# Substitutions in a minibinder against an actinomycete hydrolase

The target is an alpha/beta fold hydrolase from Actinomycetes.

Target sequence: MAEVPLILRGGAGRIVADVREPAMPATARGLVVLLHGGGQTRHSWSRAAETLAGDGWTTLTYDARGHGESDWAGDQDYSIERYIDDLECVLDQLGRGRPACVAGASLGGMTALMGLARRSDLTDRLVLVDITPRPHPAGIERIKRFMTAHLDGFETLAEAAEAVADYNPGKRRSGQQNLHRNVRLGADGRWRWHWDPAILPEGNEGQNPLVWPDEAVAAAKSVTVPTLLVAGGASDVVREDEVGEFLAVMPTARAVTLDGAGHMVVGDRNDAFVKAIRAFLDD

Starting binder: SLLDLDFPEELKKDIKKEVDEMIEEYMEEINNASPGERKKLLKKMVKKFKKAVKKLRKKYKGDEDFELAEASLIANQKHISKKVLG

Modelled complex:
């Protein structure tokens, strides 16, 4: 599959993207957009995107503002509206029309959901990966605490590796995400996360969520396209209660739970995730 | 491809003529060559690539669309080089 790196325009600056075309362009089935979670990069999707391209899909992954190789927001605006603005800007530049599917993990899932509620023709299908309109609060808090605790970075790469392993043992086992894509060596000799700390501004933690749950529930009620929720069976963010509430709110949706996967579903169980999304896309 | 993006048509025409066609010709030859010949062909391609981009940079000095296109062209050339060298 031919992976094509592109530098695109976003609202905060440059957006770094990868486009994968199928081997037989005449048989292209449409566009699948894959949106990474908070603190991640487009590379979280690399294996899934490659497999989907092998199935005849054109795939798009990109680093959200403040993540990976994309520019940080100079005005420090990381509101959900700005993430949605970037998604629309990227799609307009690609000139491929309406995606057949937008799939998003965590932050990326909320971007896709709220984007579709804002613009009903954004995509033909929605995939939410281990996120629902009202996620389990303790899981969200654990993630925020981890990200906040390590804002000053690490003295050594080994310390960074240990922190990632302690937070999510499945990621160490999977070996699918290279540590150099998570941390950067700064001029001061410290290893820091690739993402902009302003994504977690002090005044917003515990009081102003990215999306208020009632707003996300309202958005979910407005969605009419086929929707798949892929939940990690070991997730502390999306448990059986959150799945049940989601299906009650969005009756057009289906849910699958992937045994042994935590919140980082694609990294933990890439093969099972890809099987689920392929079945959904073929439906 | 870069030419499918929403850029001015003159810019897309220049990129196609000065860069994309040249790379396509070299890649056809590289794909049919031995490993040692591939390295030689790649070095020639990169040299011509740099010359072509420099020519376009002069024509489009200060143009924001070109600056984005240039960044993509450089990223793609590095990607191609990595793929050829294994």
């Amino acid at each position: 599959m031919a992976e094509v790196p592109l530098i695109l325009r976003g609202g905060a600056g440059r957006i770094v993207a990868d486009v994968r075309e199928p081997a037989m362009p005449a048989t292209a089935r449409g566009l699948v957009v894959l949106l990474h979670g908070g603190g991640q990069t487009r590379h979280s999707w690399s294996r899934a995107a490659e497999t989907l391209a092998g199935d005849g899909w054109t795939t798009l992954t990109y680093d959200a503002r403040g993540h990976g190789e994309s520019d940080w927001a100079g005005d420090q605006d990381y509101s959900i509206e700005r993430y949605i603005d970037d998604l629309e800007c990227v799609l307009d530049q690609l000139g491929r029309g309406r995606p057949a599917c937008v799939a998003g993990a965590s932050l990326g899932g909320m971007t896709a959901l709220m984007g579709l509620a804002r613009r009903s023709d954004l995509t033909d299908r929605l995939v939410l990966v281990d996120i629902t309109p009202r996620p389990h609060p303790a899981g969200i808090e654990r993630i925020k605490r981890f990200m906040t605790a390590h804002l000053d970075g690490f003295e050594t790469l080994a310390e960074a590796a240990e922190a990632v392993a302690d937070y999510n043992p499945g990621k160490r086992r999977s070996g699918q995400q290279n540590l150099h894509r998570n941390v950067r060596l700064g001029a001061d000799g410290r290893w820091r996360w690739h993402w902009d700390p302003a994504i977690l501004p002090e005044g917003n933690e515990g009081q102003n969520p990215l999306v208020w749950p009632d707003e996300a529930v309202a958005a979910a009620k407005s969605v009419t396209v086929p929707t798949l929720l892929v939940a990690g069976g070991a997730s502390d963010v999306v448990r059986e209660d959150e799945v049940g509430e989601f299906l009650a709110v969005m009756p057009t949706a289906r849910a699958v739970t992937l045994d042994g996967a935590g919140h980082m579903v694609v990294g933990d169980r890439n093969d099972a995730f890809v099987k689920a999304i392929r079945a959904f896309l073929d439906d | 491809s870069l030419l499918d993006l929403d850029f001015p048509e003159e810019l897309k025409k220049d990129i196609k003529k000065e860069v994309d066609e040249m790379i396509e010709e070299y890649m056809e030859e590289i794909n049919n060559a031995s490993p040692g010949e591939r390295k030689k062909l790649l070095k020639k391609m990169v040299k011509k690539f740099k010359k072509a981009v420099k020519k376009l940079r002069k024509k489009y000095k200060g143009d924001e669309d070109f600056e984005l296109a240039e960044a993509s062209l450089i990223a793609n050339q590095k990607h191609i080089s990595k793929k050829v060298l294994g």

All structures and binding changes here are computed predictions, not measurements.

## The N-terminal loop and helix 3

Problem. Binder loop residue D4 grazes target Q93, L94 and R96. Does D4->N make a better predicted binder?

Solution. No, it is about the same. N4 makes the same faint contacts, so the charge seems to matter little here. The parent, meaning the best design so far, remains the starting sequence.

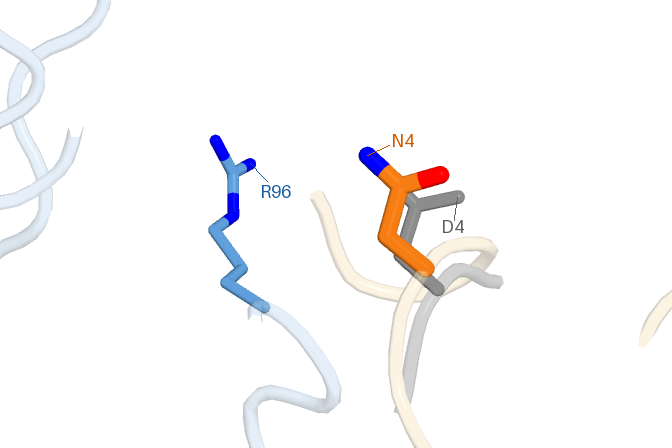
D4->N near target R96, with the old side chain gray, the new one orange and the target blue. These views use one predicted model apiece and draw its polar contacts as dashes; the discussion ignores those that don't recur across predictions.

Problem. In binder helix 3, S72 hydrogen-bonds to the backbone of target I7, and A75 rests against target P5. Would S72->I with A75->W strengthen the modelled grip?

Solution. No, it weakens greatly, and the parent stays. The design has no reliable pose. Isoleucine lacks serine's hydroxyl and tryptophan may be too bulky, but either could be responsible.

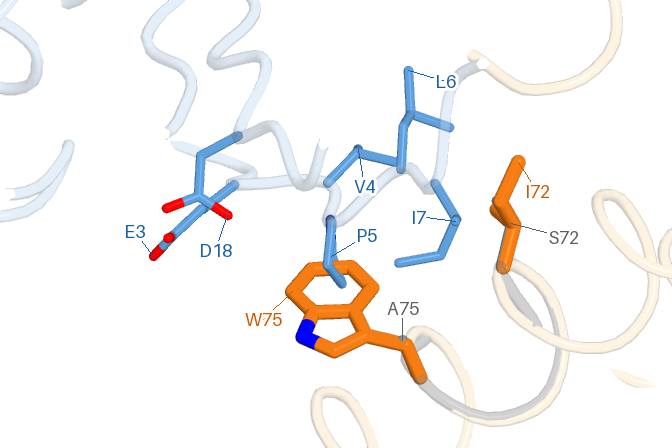
S72->I and A75->W laid onto the parent's pose, with target E3 through I7 and D18.

Problem. Binder loop residue L2 brushes target L6, while D65 in helix 3 forms a salt bridge with target R9. Do L2->I and D65->K make a weaker predicted binder?

Solution. Yes, and both are dropped. The model cannot place this design confidently. A lysine facing arginine probably turns attraction into repulsion, though L2->I may contribute.

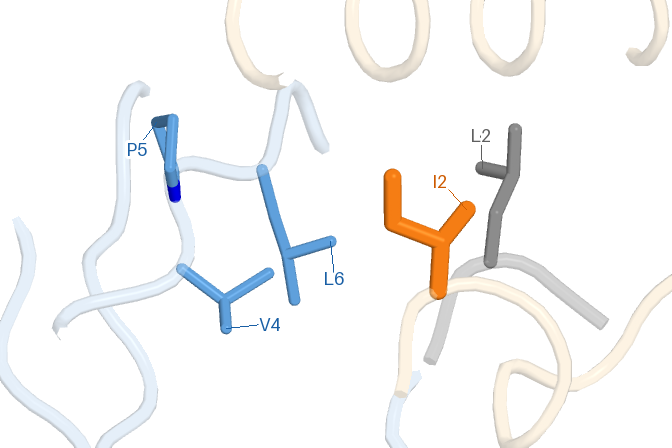
L2->I beside target V4, P5 and L6.

Problem. Binder loop residue L5 nestles against target L6, L8 and L94. Should we expect L5->I to boost binding?

Solution. No, expect essentially no change, so leucine stays. I5 retains only the contact with target L94, which suggests that a hydrophobic side chain reaching that residue is enough.

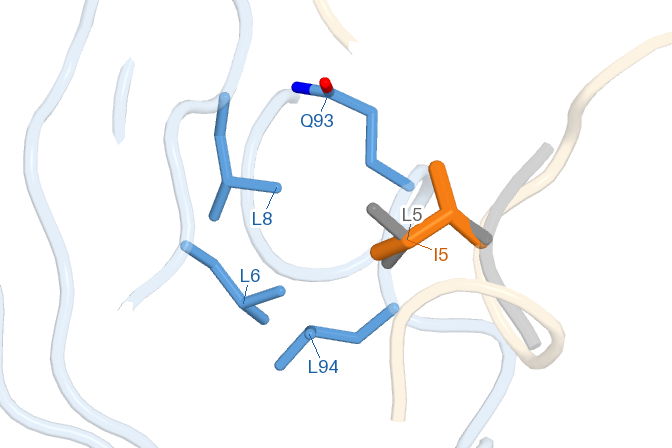
L5->I among target L6, L8, Q93 and L94.

Problem. Binder L2 lightly touches target L6, and A71 in helix 3 lies against target I7. Relative to the parent, is the design with L2->P and A71->L predicted to be tighter or looser?

Solution. Much looser, and it is set aside. No dependable pose emerges. Leucine may crowd the helix against the target, or proline may distort the loop.

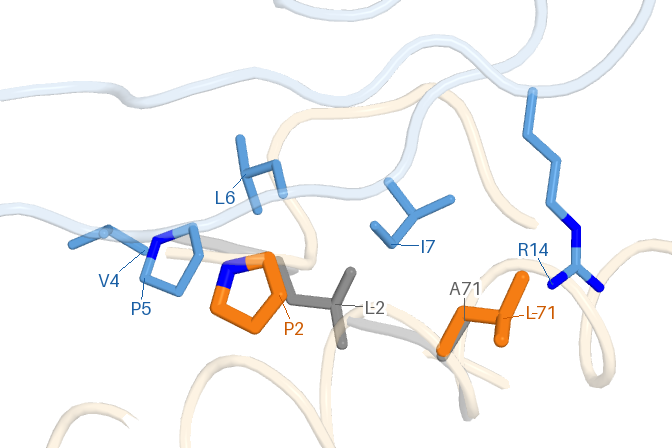
L2->P and A71->L laid onto the parent's pose, with target V4 through I7 and R14.

## Along helix 3 and the loop before it

Problem. Binder L68 in helix 3 leans on target R9 and R14. Could L68->M weaken the predicted interaction?

Solution. Yes, it does, and the parent stands. With the pose uncertain, there are no contacts to explain why. Perhaps flexible methionine gives the arginines a less well-defined surface.

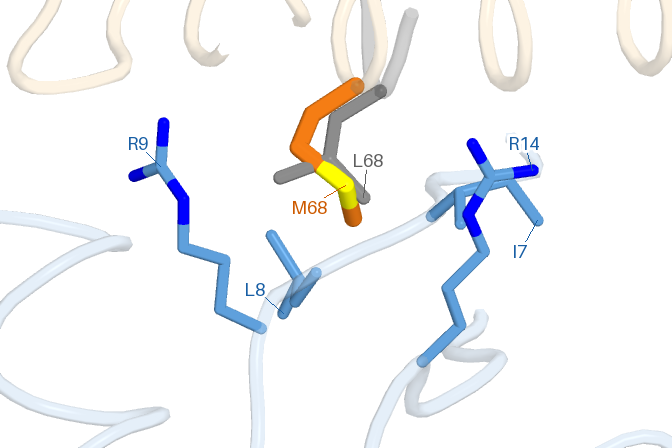
L68->M near target I7, L8, R9 and R14.

Problem. Take the same binder leucine, against target R9 and R14. Does L68->F make a better predicted binder?

Solution. Yes, and this design becomes the parent. F68 keeps both arginine contacts and adds target I7 and L8. A broad, rigid ring probably covers this patch better than leucine or methionine, and aromatic rings generally pair well with arginine.

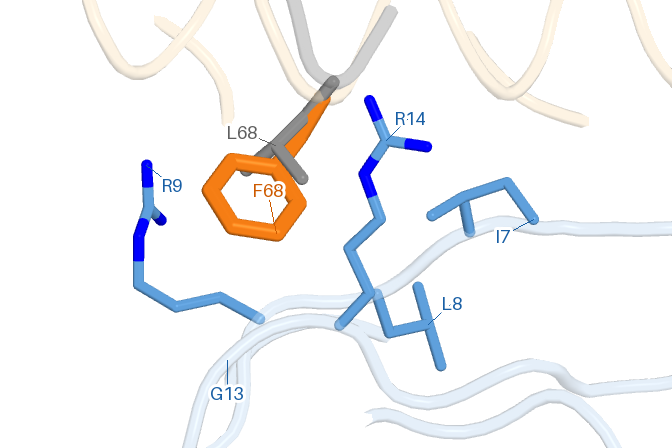
L68->F with target I7, L8, R9, G13 and R14.

Problem. Binder N76 in helix 3 only just reaches target P5. Would N76->Q strengthen the modelled grip?

Solution. Yes, and Q76 joins F68 in the parent. It lies against target V4 and P5 and hydrogen-bonds to the P5 backbone, although binder L5 loses contact with target L8. The extra methylene likely brings the amide within reach of the strand.

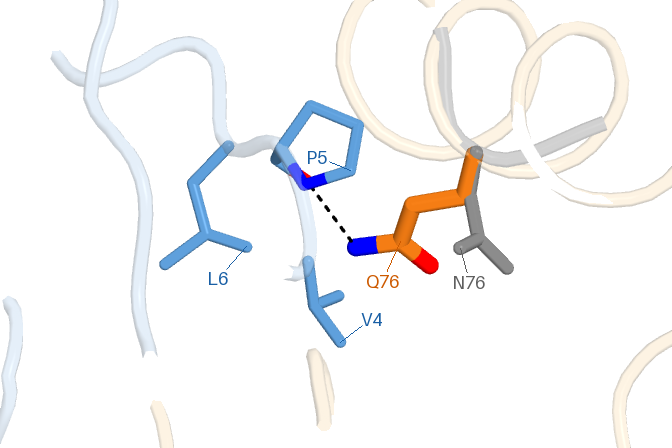
N76->Q beside target V4, P5 and L6.

Problem. Binder E64 in helix 3 lies along target R9 and forms a salt bridge with it. Does E64->Y make a weaker predicted binder?

Solution. Yes, far weaker, so glutamate stays. Y64 still touches the arginine, but the salt bridge is gone. Here a ring apparently cannot replace a negative charge.

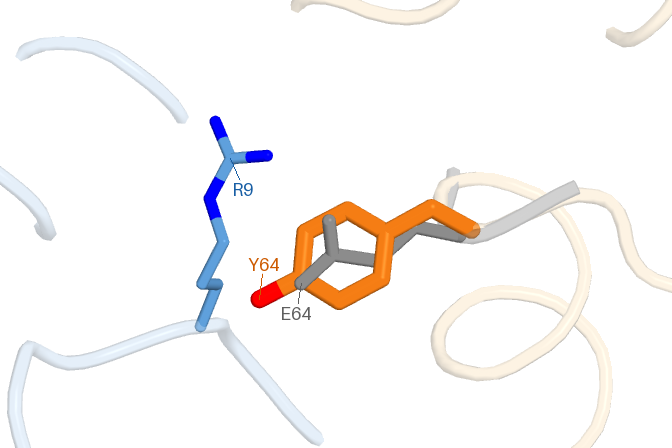
E64->Y next to target R9.

Problem. Binder loop residue K61 has no lasting contact with the target. Should we expect K61->P to boost binding?

Solution. No, expect about the same binding, and the parent is unchanged. P61 also stays clear of the target, which probably explains the tolerance.

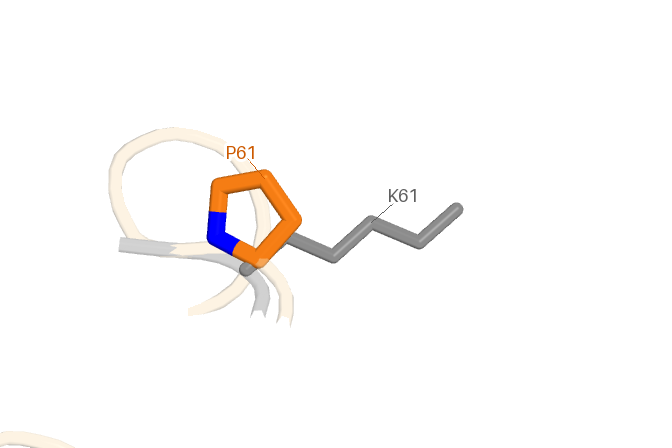
K61->P, with no target residue close enough to draw.

Problem. In binder helix 3, A71 contacts target I7 and K83 skims target A2. Relative to the parent, is the design with A71->L and K83->F predicted to be tighter or looser?

Solution. Looser, so neither is kept. L71 touches target I7 and R14, F83 finds no steady partner, and binder E64 gains a hydrogen bond to target R9 involving the backbone. These contacts do not explain the decline. Both designs containing A71->L lose ground, hinting at limited room, but it is never tested alone.

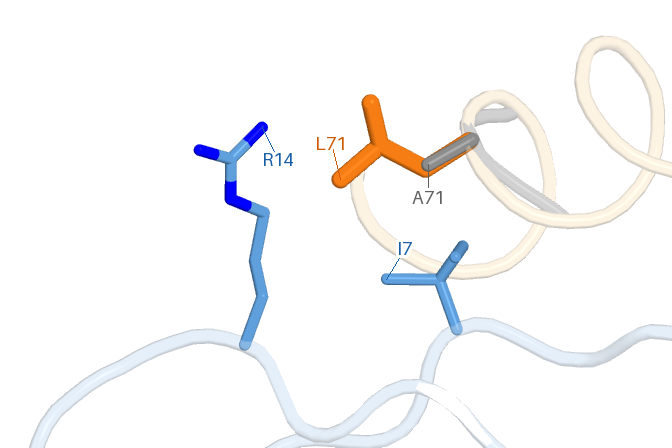
A71->L beside target I7 and R14.

## The N-terminal loop and target residues 92 to 96

Problem. Binder L2 sits at the fringe, just touching target L6. Could L2->F weaken the predicted interaction?

Solution. Unlikely; it stays similar, and the parent is retained. F2 makes no consistent target contact, so this position seems to contribute little.

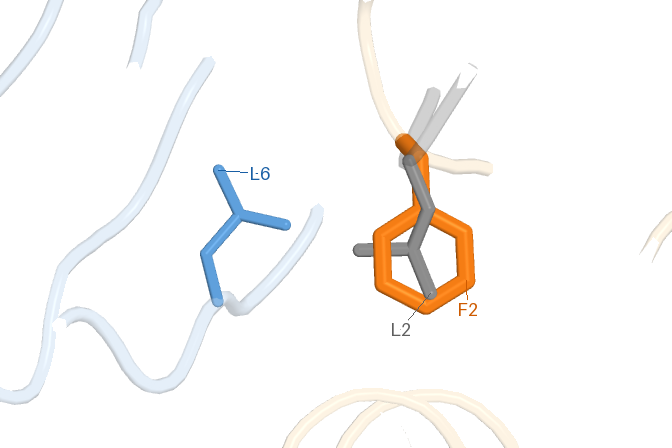
L2->F near target L6.

Problem. Binder L5 now rests on target L6 and L94. Does L5->H make a better predicted binder?

Solution. No, a worse one, and it is discarded. H5 touches target L8 and Q93 and hydrogen-bonds to the Q93 backbone, while binder D4 settles against target R96. However, H5 leaves target L6 and L94. Since isoleucine keeps L94 and is tolerated, the polar gains probably fail to repay that lost hydrophobic contact.

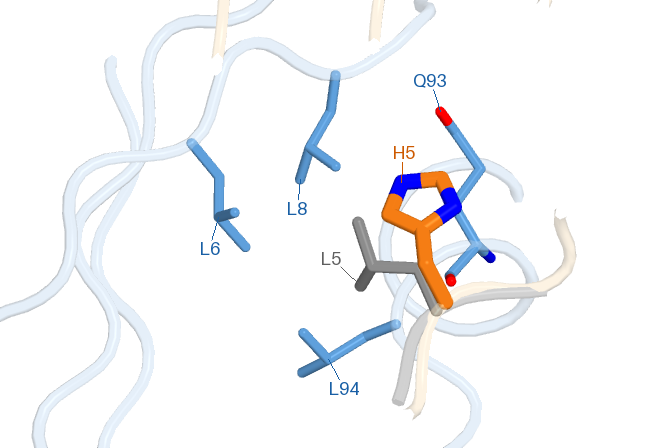
L5->H among target L6, L8, Q93 and L94.

Problem. Binder loop residue D6 touches target Q93, and their backbones share a hydrogen bond. Binder K61 has no steady partner. Would D6->N with K61->P strengthen the modelled grip?

Solution. Yes, and both enter the parent. N6 keeps the Q93 contacts and adds a hydrogen bond to the backbone of target D92, while P61 remains away from the target. K61->P alone makes no real difference to the same parent, so D6->N is the likely cause. Asparagine can donate a hydrogen bond that aspartate cannot, and it removes a negative charge beside an acidic residue.

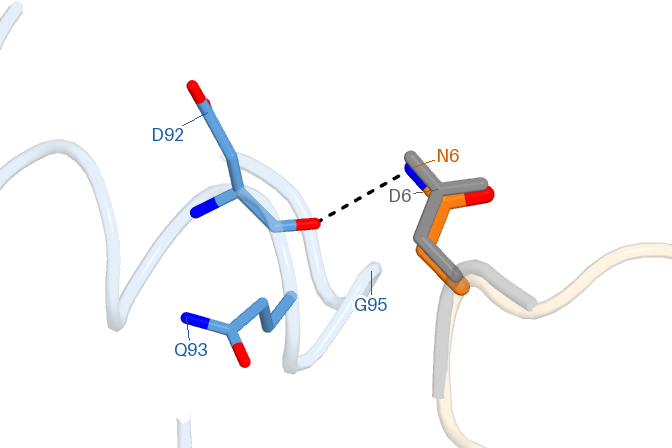
D6->N with target D92, Q93 and G95.

Problem. Binder L5 contacts target L6 and L94, while binder N6 hydrogen-bonds to the backbones of target D92 and Q93. Do L5->A and N6->D make a weaker predicted binder?

Solution. Yes, much weaker, and the parent stands. A5 loses both leucine contacts and forms a backbone hydrogen bond with target Q93, while D6 merely grazes target D92. Binder D4 loses its salt bridge with target R96 and its unfavorable closeness to target E21, and binder L2 moves onto target V4, L6 and V19. The loop seems to shift once its hydrophobic anchor and amide are gone, though their separate effects are unknown.

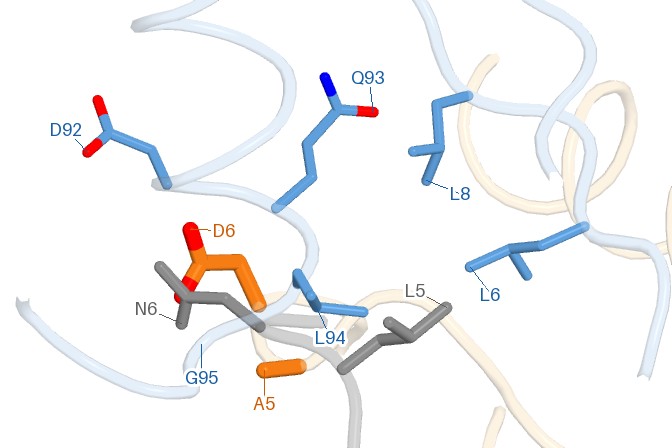
L5->A and N6->D with target L6, L8 and D92 through G95.

## The interface as a whole

The best design carries D6->N, K61->P, L68->F and N76->Q, and is predicted to bind far better than the start, with a confidently modelled interface.

Final binder: SLLDLNFPEELKKDIKKEVDEMIEEYMEEINNASPGERKKLLKKMVKKFKKAVKKLRKKYPGDEDFEFAEASLIAQQKHISKKVLG

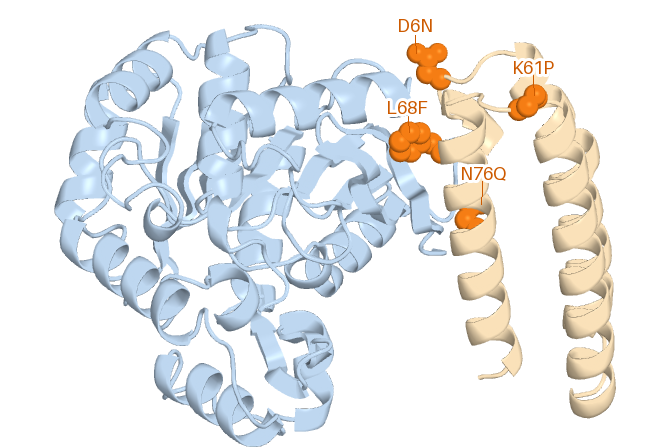
The final complex, with the target pale blue, the binder pale orange and the substituted side chains as orange spheres.

The predictions favor a binder whose helix 3 follows the target from E3 to R9. It wants acids at binder positions 64 and 65 to pair with target R9, an aromatic ring at 68 across target I7, L8, R9 and R14, and glutamine at 76 to reach the target P5 backbone. Binder S72 and H79 hydrogen-bond to the backbones of target I7 and E3. Small residues at 71, 72 and 75 look safest, although the evidence comes only from paired substitutions.

In the binder's N-terminal loop, the predictions favor leucine or isoleucine at 5 against target L94, and asparagine at 6 beside target D92 and Q93. Positions 4 and 61 tolerate the substitutions tried, and position 2 accepts phenylalanine. They argue against removing the acids facing target R9, placing methionine at 68, or giving up the hydrophobic side chain at 5.